Side-chain requirements of a nanobody against mouse embigin

An arginine projects from a strand of the Ig-like V-type domain of mouse embigin, among histidine, isoleucine and acidic neighbours. It offers a binder both a charged tip to pair with and a long side chain to rest against. The binder examined here is a nanobody (VHH) directed at this surface. No affinity measurements support what follows: the structures and the binding outcomes alike are predictions.

Target sequence: PTFTSLPVREEMMAKYSNLSLKSCNISVTEKSNVSVEENVILEKPSHVELKCVYTATKDLNLMNVTWKKDDEPLETTGDFNTTKMGNTLTSQYRFIVFNSKQLGKYSCVFGEKELRGTFNIHVP

Starting nanobody: QVQLQESGGGSVQPGGSLTLSCAASGYTLSTADVGWFRQAPGKENEGVAAIYTNRGKTTYADSVKGRFTISRDNAKDTVYLRMNSLKPEDTAIYYCASWRFSSGSSRSDLYWGQGTQVTVSS

Predicted complex (target, then binder):
Amino acid sequence: PTFTSLPVREEMMAKYSNLSLKSCNISVTEKSNVSVEENVILEKPSHVELKCVYTATKDLNLMNVTWKKDDEPLETTGDFNTTKMGNTLTSQYRFIVFNSKQLGKYSCVFGEKELRGTFNIHVP
Amino acid sequence: QVQLQESGGGSVQPGGSLTLSCAASGYTLSTADVGWFRQAPGKENEGVAAIYTNRGKTTYADSVKGRFTISRDNAKDTVYLRMNSLKPEDTAIYYCASWRFSSGSSRSDLYWGQGTQVTVSS
């Protein structure tokens, strides 16, 4: 019982190298004033990258983004990076999935407008 | 080209401790998210712990929280999993995995190690 057999290990490496990464991208435009939602299906184990791109009609100097999990401020289950270029704010949140508690609703919420991108993450 | 190698596995009695190591060749772990996973006989792989780049954030499965500690030594390009208060349920092959994340890119590469056996029994 027999996790060390060569054929099994090679199959695991090949399977996970192709299926462990899930990258999702949502674009939110201030002009449209419409929040966006997407369903995301994961296979385990997974490295997940969620990206929100916000396009404003004017300067972004004071705009910020907040990530939430199930409408609560996001705890320390991953890492994020936020960048600004012109009128565009890009925020990425990434994490490794260990168990079902990390599934659910992830939202990037853009400041004063409360516009958001939402990723509903679940398994098949 | 890229290789991860786990070490430090072995047999211990319940309540014992072990420290696993994950070292890379052809690859730099300091710029990668690294996770430990385990597979017990007849069970699917499960995540155990992860350490992320840049901020050193760590996360743990509920079943090991408070007992296991993941850490990274960038000078040695090595990730460790210190396992305390081991239980028979922790018996498994432990694998490290790394995800190299390119800034601003949607791509990352997943690499797995060869695995190291941990057996907890009296």

Numbering runs sequentially along each chain and follows no antibody scheme. At the start, the nanobody's Asp33 pairs with that arginine, embigin Arg94, while its Ala50, Tyr52 and Trp99 gather around embigin Ile96. Every replacement is in the nanobody, and each mutant is built on and compared with the parent, the best design up to that point.

F101Q replaces a CDR3 phenylalanine that lies against embigin Glu49 and Arg94. The change is predicted to be tolerated without benefit, so the parent is kept. The nanobody shifts, and its Gln101 only grazes target Leu21. The phenyl ring therefore seems dispensable in this background.

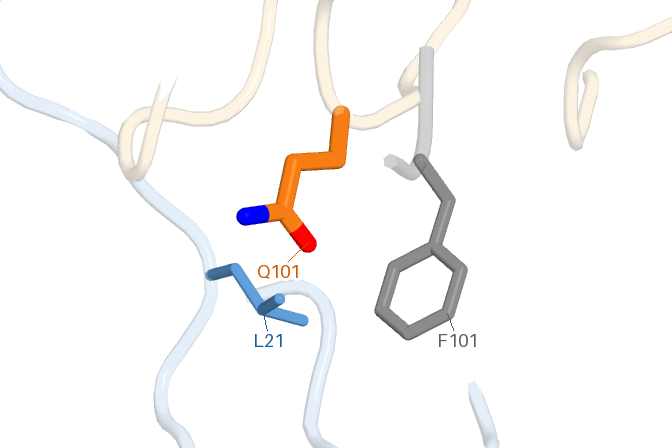
F101Q near embigin Leu21, with the old binder laid onto the new pose, the old side chain in gray, the new in orange and the target in blue. Throughout, dashed lines are the polar contacts of just the one model drawn; the description keeps to bonds found in a majority of the models.

Y52K/G104R introduces two positive charges. In CDR2, Tyr52 hydrogen-bonds to the backbone of embigin Thr77 and Ile96 and covers Gly78, Phe95 and Ile96, while Gly104 in CDR3 skims target Lys51 and Gln92. Predicted binding is weaker, and both replacements are dropped. The mutant cannot be placed reliably, so its contacts are unknown. Losing the ring is a plausible cause, as is bringing an arginine near target Lys51.

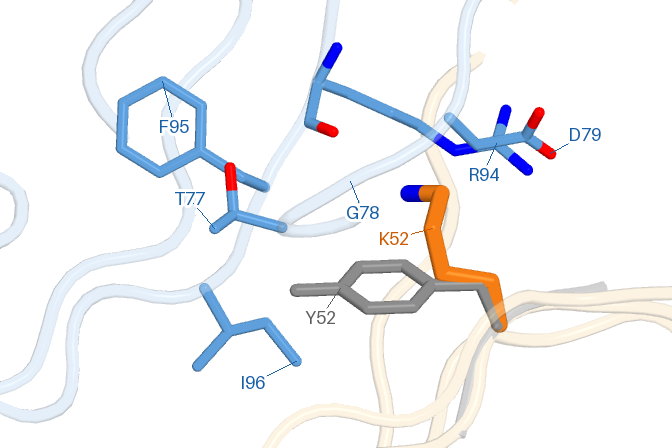
Y52K, laid onto the earlier pose, beside embigin Thr77, Gly78, Phe95 and Ile96.

T59E/S105P/S106D alters CDR2 Thr59, which rests on embigin Thr77, and two CDR3 serines: Ser105 brushes target Glu49, and the backbone of Ser106 hydrogen-bonds to target Ser23. The combination is predicted to diminish binding and is set aside. No dependable complex emerges. The added negative charges or the proline's constraint on the loop could be responsible.

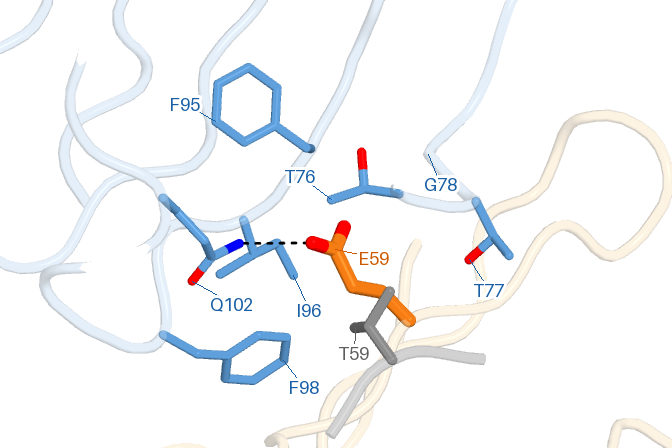
T59E with embigin Thr76, Thr77, Gly78 and Phe98.

D33Y exchanges the CDR1 aspartate, which forms a salt bridge with embigin Arg94 and a hydrogen bond with His47, for an aromatic residue. It is predicted to be damaging, and Asp33 stays. Although the mutant's placement is uncertain, a neutral tyrosine cannot preserve the charge pair and probably crowds the site.

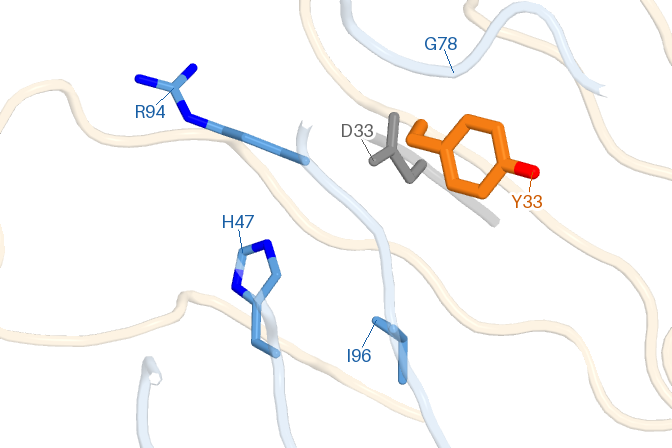
D33Y beside embigin His47, Arg94 and Ile96.

R55D reverses the charge of a CDR2 residue in light contact with embigin Asp79 and Phe80. This mutant is expected to be a weaker binder and is discarded. It has no well-defined pose, but repulsion between the new carboxylate and target Asp79 is a reasonable inference.

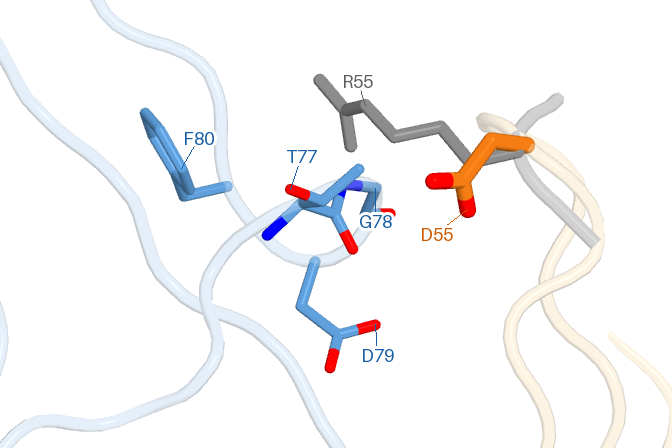
R55D near embigin Asp79 and Phe80.

G35N adds a side chain where a CDR1 glycine just reaches embigin Ile96. The replacement is predicted to diminish binding, so the glycine remains. No trustworthy contacts can be assigned; there may simply be too little room for asparagine.

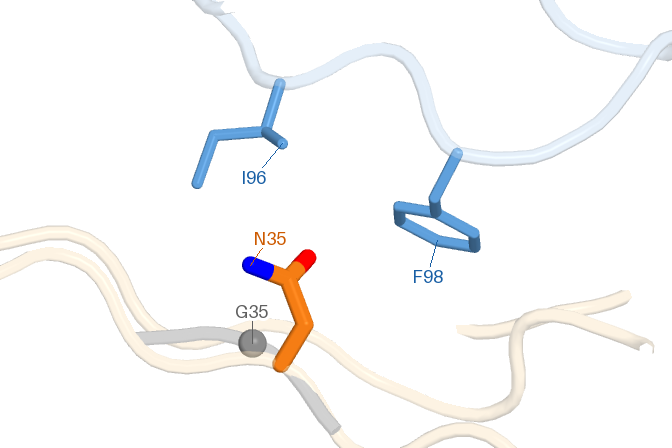
G35N with embigin Ile96 and Phe98.

F101Y/D109Y places two tyrosines in CDR3, where Phe101 meets embigin Glu49 and Arg94 and Asp109 has no persistent partner. The pair is predicted to boost binding, and this mutant becomes the parent. In a shifted pose, Tyr101 lightly touches target Leu21 and Glu49, and Tyr109 makes no lasting contact. Nanobody Ser108 gains a hydrogen bond to target Ser20, while framework Trp112 leaves target Tyr16. These contacts do not clearly explain the gain, and neither replacement can be credited alone.

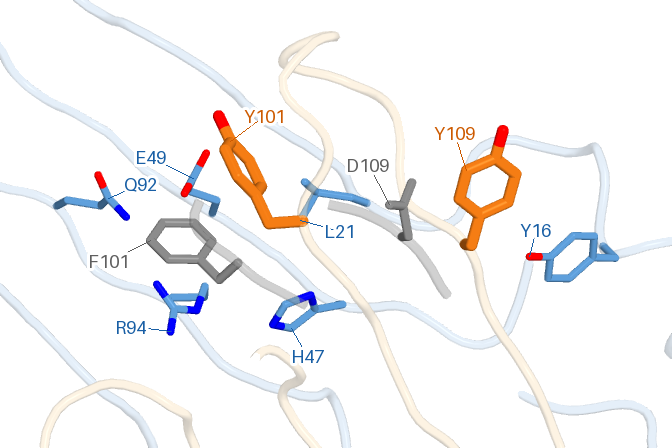
F101Y/D109Y with embigin Tyr16, Leu21, Glu49 and Arg94.

S105T adds a methyl group to a CDR3 serine that now grazes embigin Leu21. Predicted binding is essentially unchanged, and the parent stands. Thr105 has no stable target contact, although framework Tyr95 picks up one with target Met12. Position 105 appears to be peripheral.

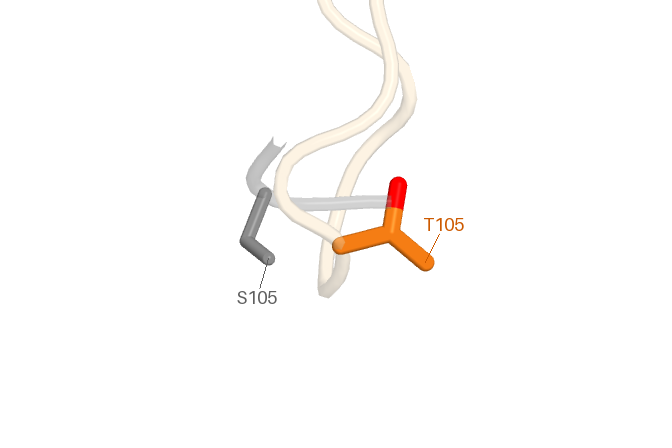
S105T, with no embigin residue close enough to be drawn.

N54F substitutes a phenyl ring for the amide of a CDR2 asparagine lying against embigin Asp79. The replacement is predicted to be advantageous and is carried forward. Phe54 spreads across target Asp79, Phe80, Asn81, Gln92 and Arg94, and its backbone hydrogen-bonds to Asp79. Nearby, nanobody Tyr52 reaches target Arg94, and nanobody Arg55 gains a backbone hydrogen bond to target Asp79 and contact with Phe80, though nanobody Lys57 loses target Thr76. This single replacement probably works by covering a broad, largely polar patch and seating the whole loop more closely.

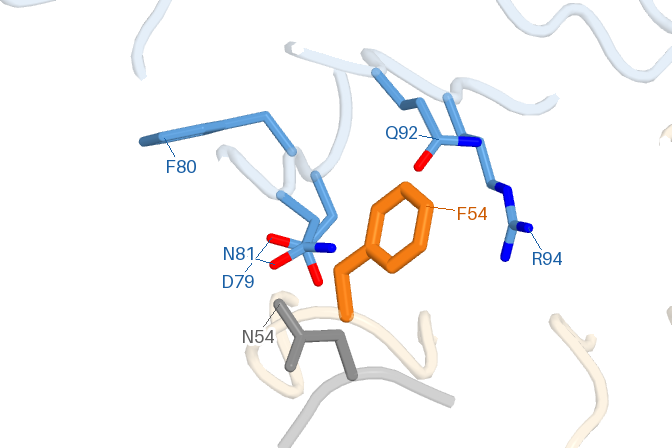
N54F among embigin Asp79, Phe80, Asn81, Gln92 and Arg94.

G35E/F54V puts an acid at the glycine bordering embigin Ile96 and shrinks the ring that spans the target patch between Asp79 and Arg94. Predicted binding is much weaker, and the parent is retained. The complex is too uncertain to interpret. Valine presumably covers less of the patch, and glutamate may be as hard to accommodate at position 35 as asparagine seems to be.

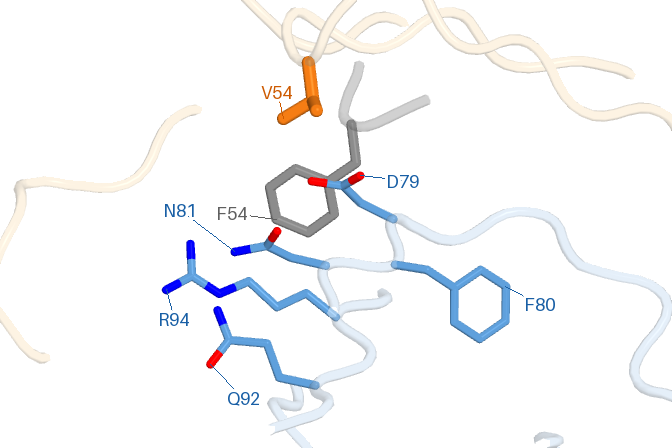
F54V with embigin Asp79, Phe80, Asn81, Gln92 and Arg94.

Y52L/T59I/Y109S changes three contacting residues. Tyr52 now lies on embigin Gly78, Asp79, Arg94, Phe95 and Ile96 and hydrogen-bonds to the Ile96 backbone; Thr59 meets target Thr77, and Tyr109 has come to rest on target Ser17. Together the replacements are predicted to be severely damaging, and none is kept. No reliable pose is found. Leucine may be a poor substitute for a flat ring at position 52, but the other two changes could contribute.

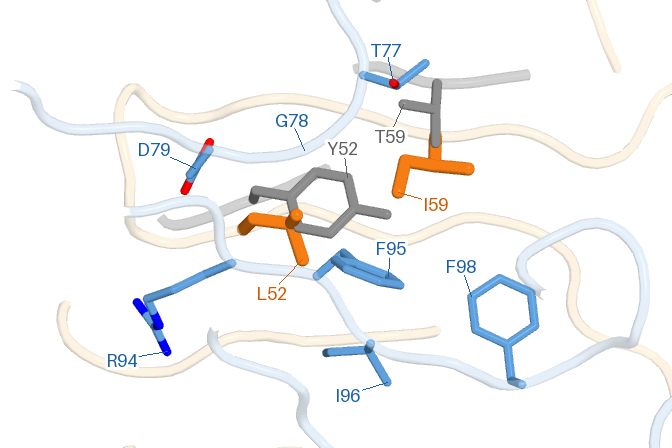
Y52L/T59I beside embigin Thr77, Gly78, Arg94, Ile96 and Phe98.

Y52T/R55G/Y111F replaces the same Tyr52 along with Arg55, which in this parent forms a salt bridge with embigin Asp79 and hydrogen bonds with Asp79 and Phe80. Tyr111 in CDR3 only skims target Met13. The mutant is expected to be a far weaker binder and is abandoned. Its position on embigin is unresolved, though stripping two well-connected side chains from CDR2 is the likeliest explanation.

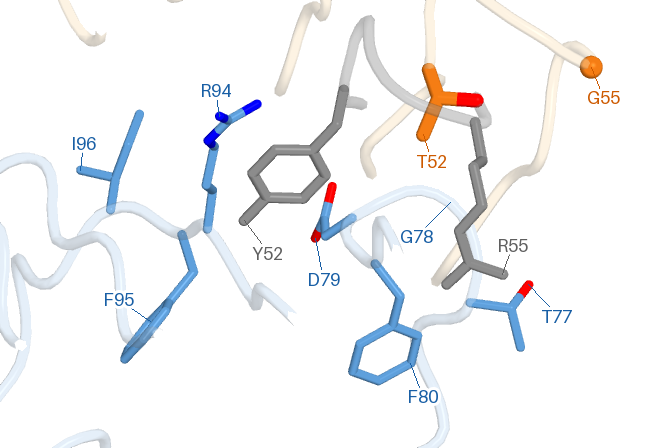
Y52T/R55G with embigin Gly78, Asp79, Phe80 and Arg94.

Y52L/R55P is confined to those two CDR2 residues, the ring beside embigin Arg94 and the arginine paired with embigin Asp79. It is predicted to diminish binding sharply, leaving the parent in place. Again the modelling gives no credible arrangement. Proline lacks both the charge and the backbone NH of arginine, which probably compounds the loss of the ring.

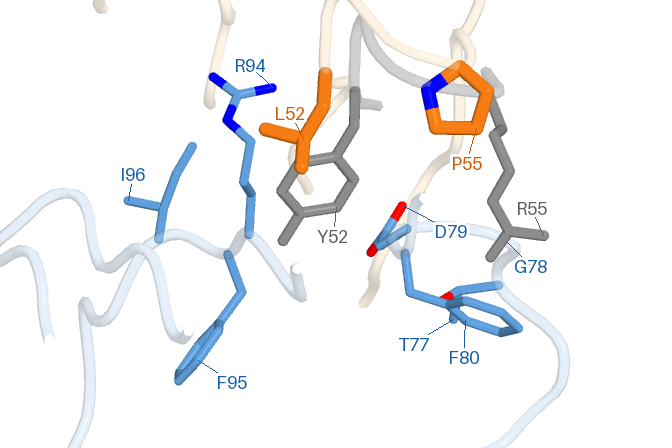
Y52L/R55P near embigin Asp79, Phe80, Arg94 and Phe95.

W99F/S105D/L110A remodels CDR3. Trp99 sits against embigin Ser46, His47 and Ile96, Ser105 has no regular partner, and Leu110 brushes target Met13. Predicted binding is stronger, and all three replacements pass into the parent. Phe99 keeps the tryptophan's partners and adds target Leu21, which Ala110 also contacts, while Asp105 stays free. Nanobody Phe37 now meets target Ser46, and nanobody Thr59 and Ala61 take over from Ala50 at target Phe98. Hydrogen bonds from Phe54 to target Asp79 and from Tyr101 to target Arg94 are lost. Smaller side chains may let the surfaces settle together, but the individual contributions cannot be separated.

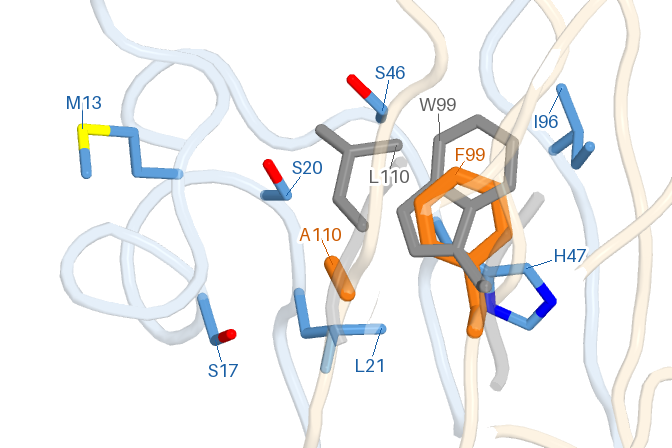
W99F/L110A with embigin Met13, Leu21, Ser46, His47 and Ile96.

Y52F/Y109H removes the hydroxyl from Tyr52, a residue that hydrogen-bonds to the backbone of embigin Ile96 and covers Gly78, Asp79, Arg94 and Phe95. It also replaces Tyr109, now in marginal contact with target Ser17 and Leu21. This mutant is expected to be a stronger binder and is adopted. Phe52 retains all four packing partners without the hydrogen bond, and His109 grazes target Lys15 and Leu21. The ring at position 52 thus seems to matter more than its hydroxyl, although the contacts do not reveal why the pair helps.

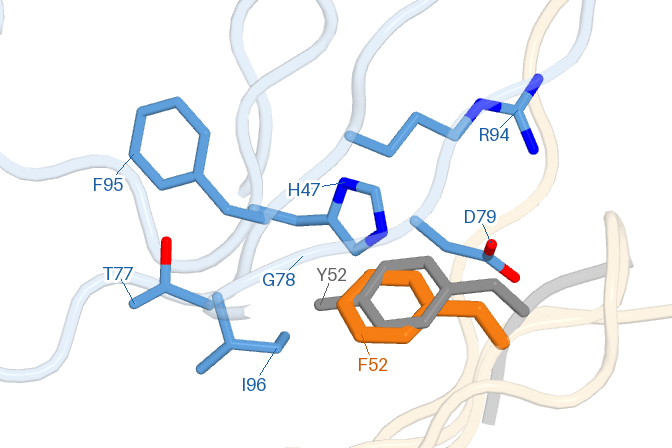
Y52F beside embigin Gly78, Asp79, Arg94, Phe95 and Ile96.

D33Y recurs in this new background, where the aspartate still pairs with embigin Arg94 and both touches and hydrogen-bonds to His47. It is predicted to be highly damaging and is rejected. No convincing pose results, which suggests that the improvements elsewhere cannot compensate for replacing this small acid with a bulky neutral ring.

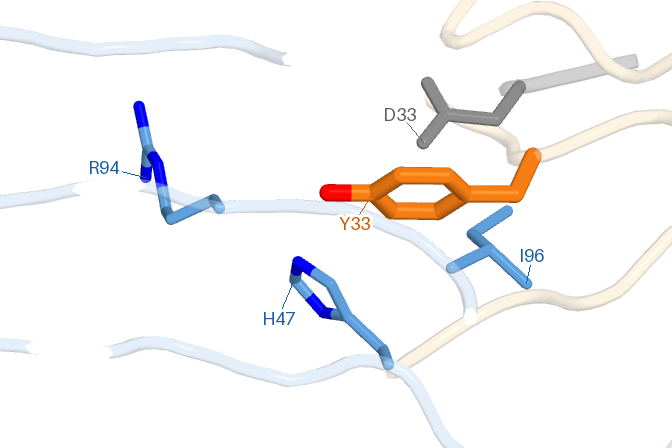
D33Y with embigin His47, Arg94 and Ile96.

The best design overall carries Y52F/N54F/W99F/F101Y/S105D/D109H/L110A. Its predicted binding is far stronger than that of the starting nanobody, and its interface is modelled with confidence.

Final nanobody: QVQLQESGGGSVQPGGSLTLSCAASGYTLSTADVGWFRQAPGKENEGVAAIFTFRGKTTYADSVKGRFTISRDNAKDTVYLRMNSLKPEDTAIYYCASFRYSSGDSRSHAYWGQGTQVTVSS

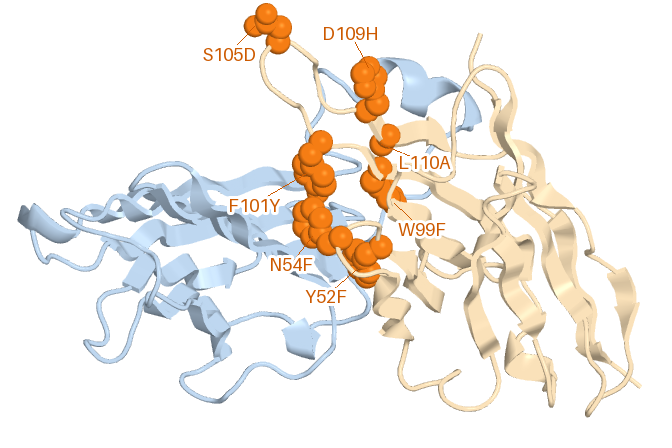
The whole final complex, with embigin in pale blue, the nanobody in pale orange and side chains that differ from the start as orange spheres.

The predictions favor a binder that meets embigin Arg94 with both charge and flat surface: a short acid at nanobody position 33, which also engages target His47, and aromatic rings at positions 52 and 54. Arginine at position 55 complements target Asp79, as do backbone hydrogen bonds from nanobody residues 55 to 57. Single replacements support the choices at 33, 54 and 55, whereas the case for a ring at 52 rests on combined ones. In CDR3, the favored set, also drawn from combined replacements, is Phe99, Tyr101 and a small Ala110 around target Leu21, with Tyr101 ultimately hydrogen-bonding to target His47 and Glu49. Position 105 appears permissive.

The changes to avoid, on these predictions, are tyrosine at nanobody position 33, an acid at 55 and added bulk at Gly35. Non-aromatic residues at 52, valine at 54, and glycine or proline at 55 also look unfavorable, though each appears only alongside other replacements.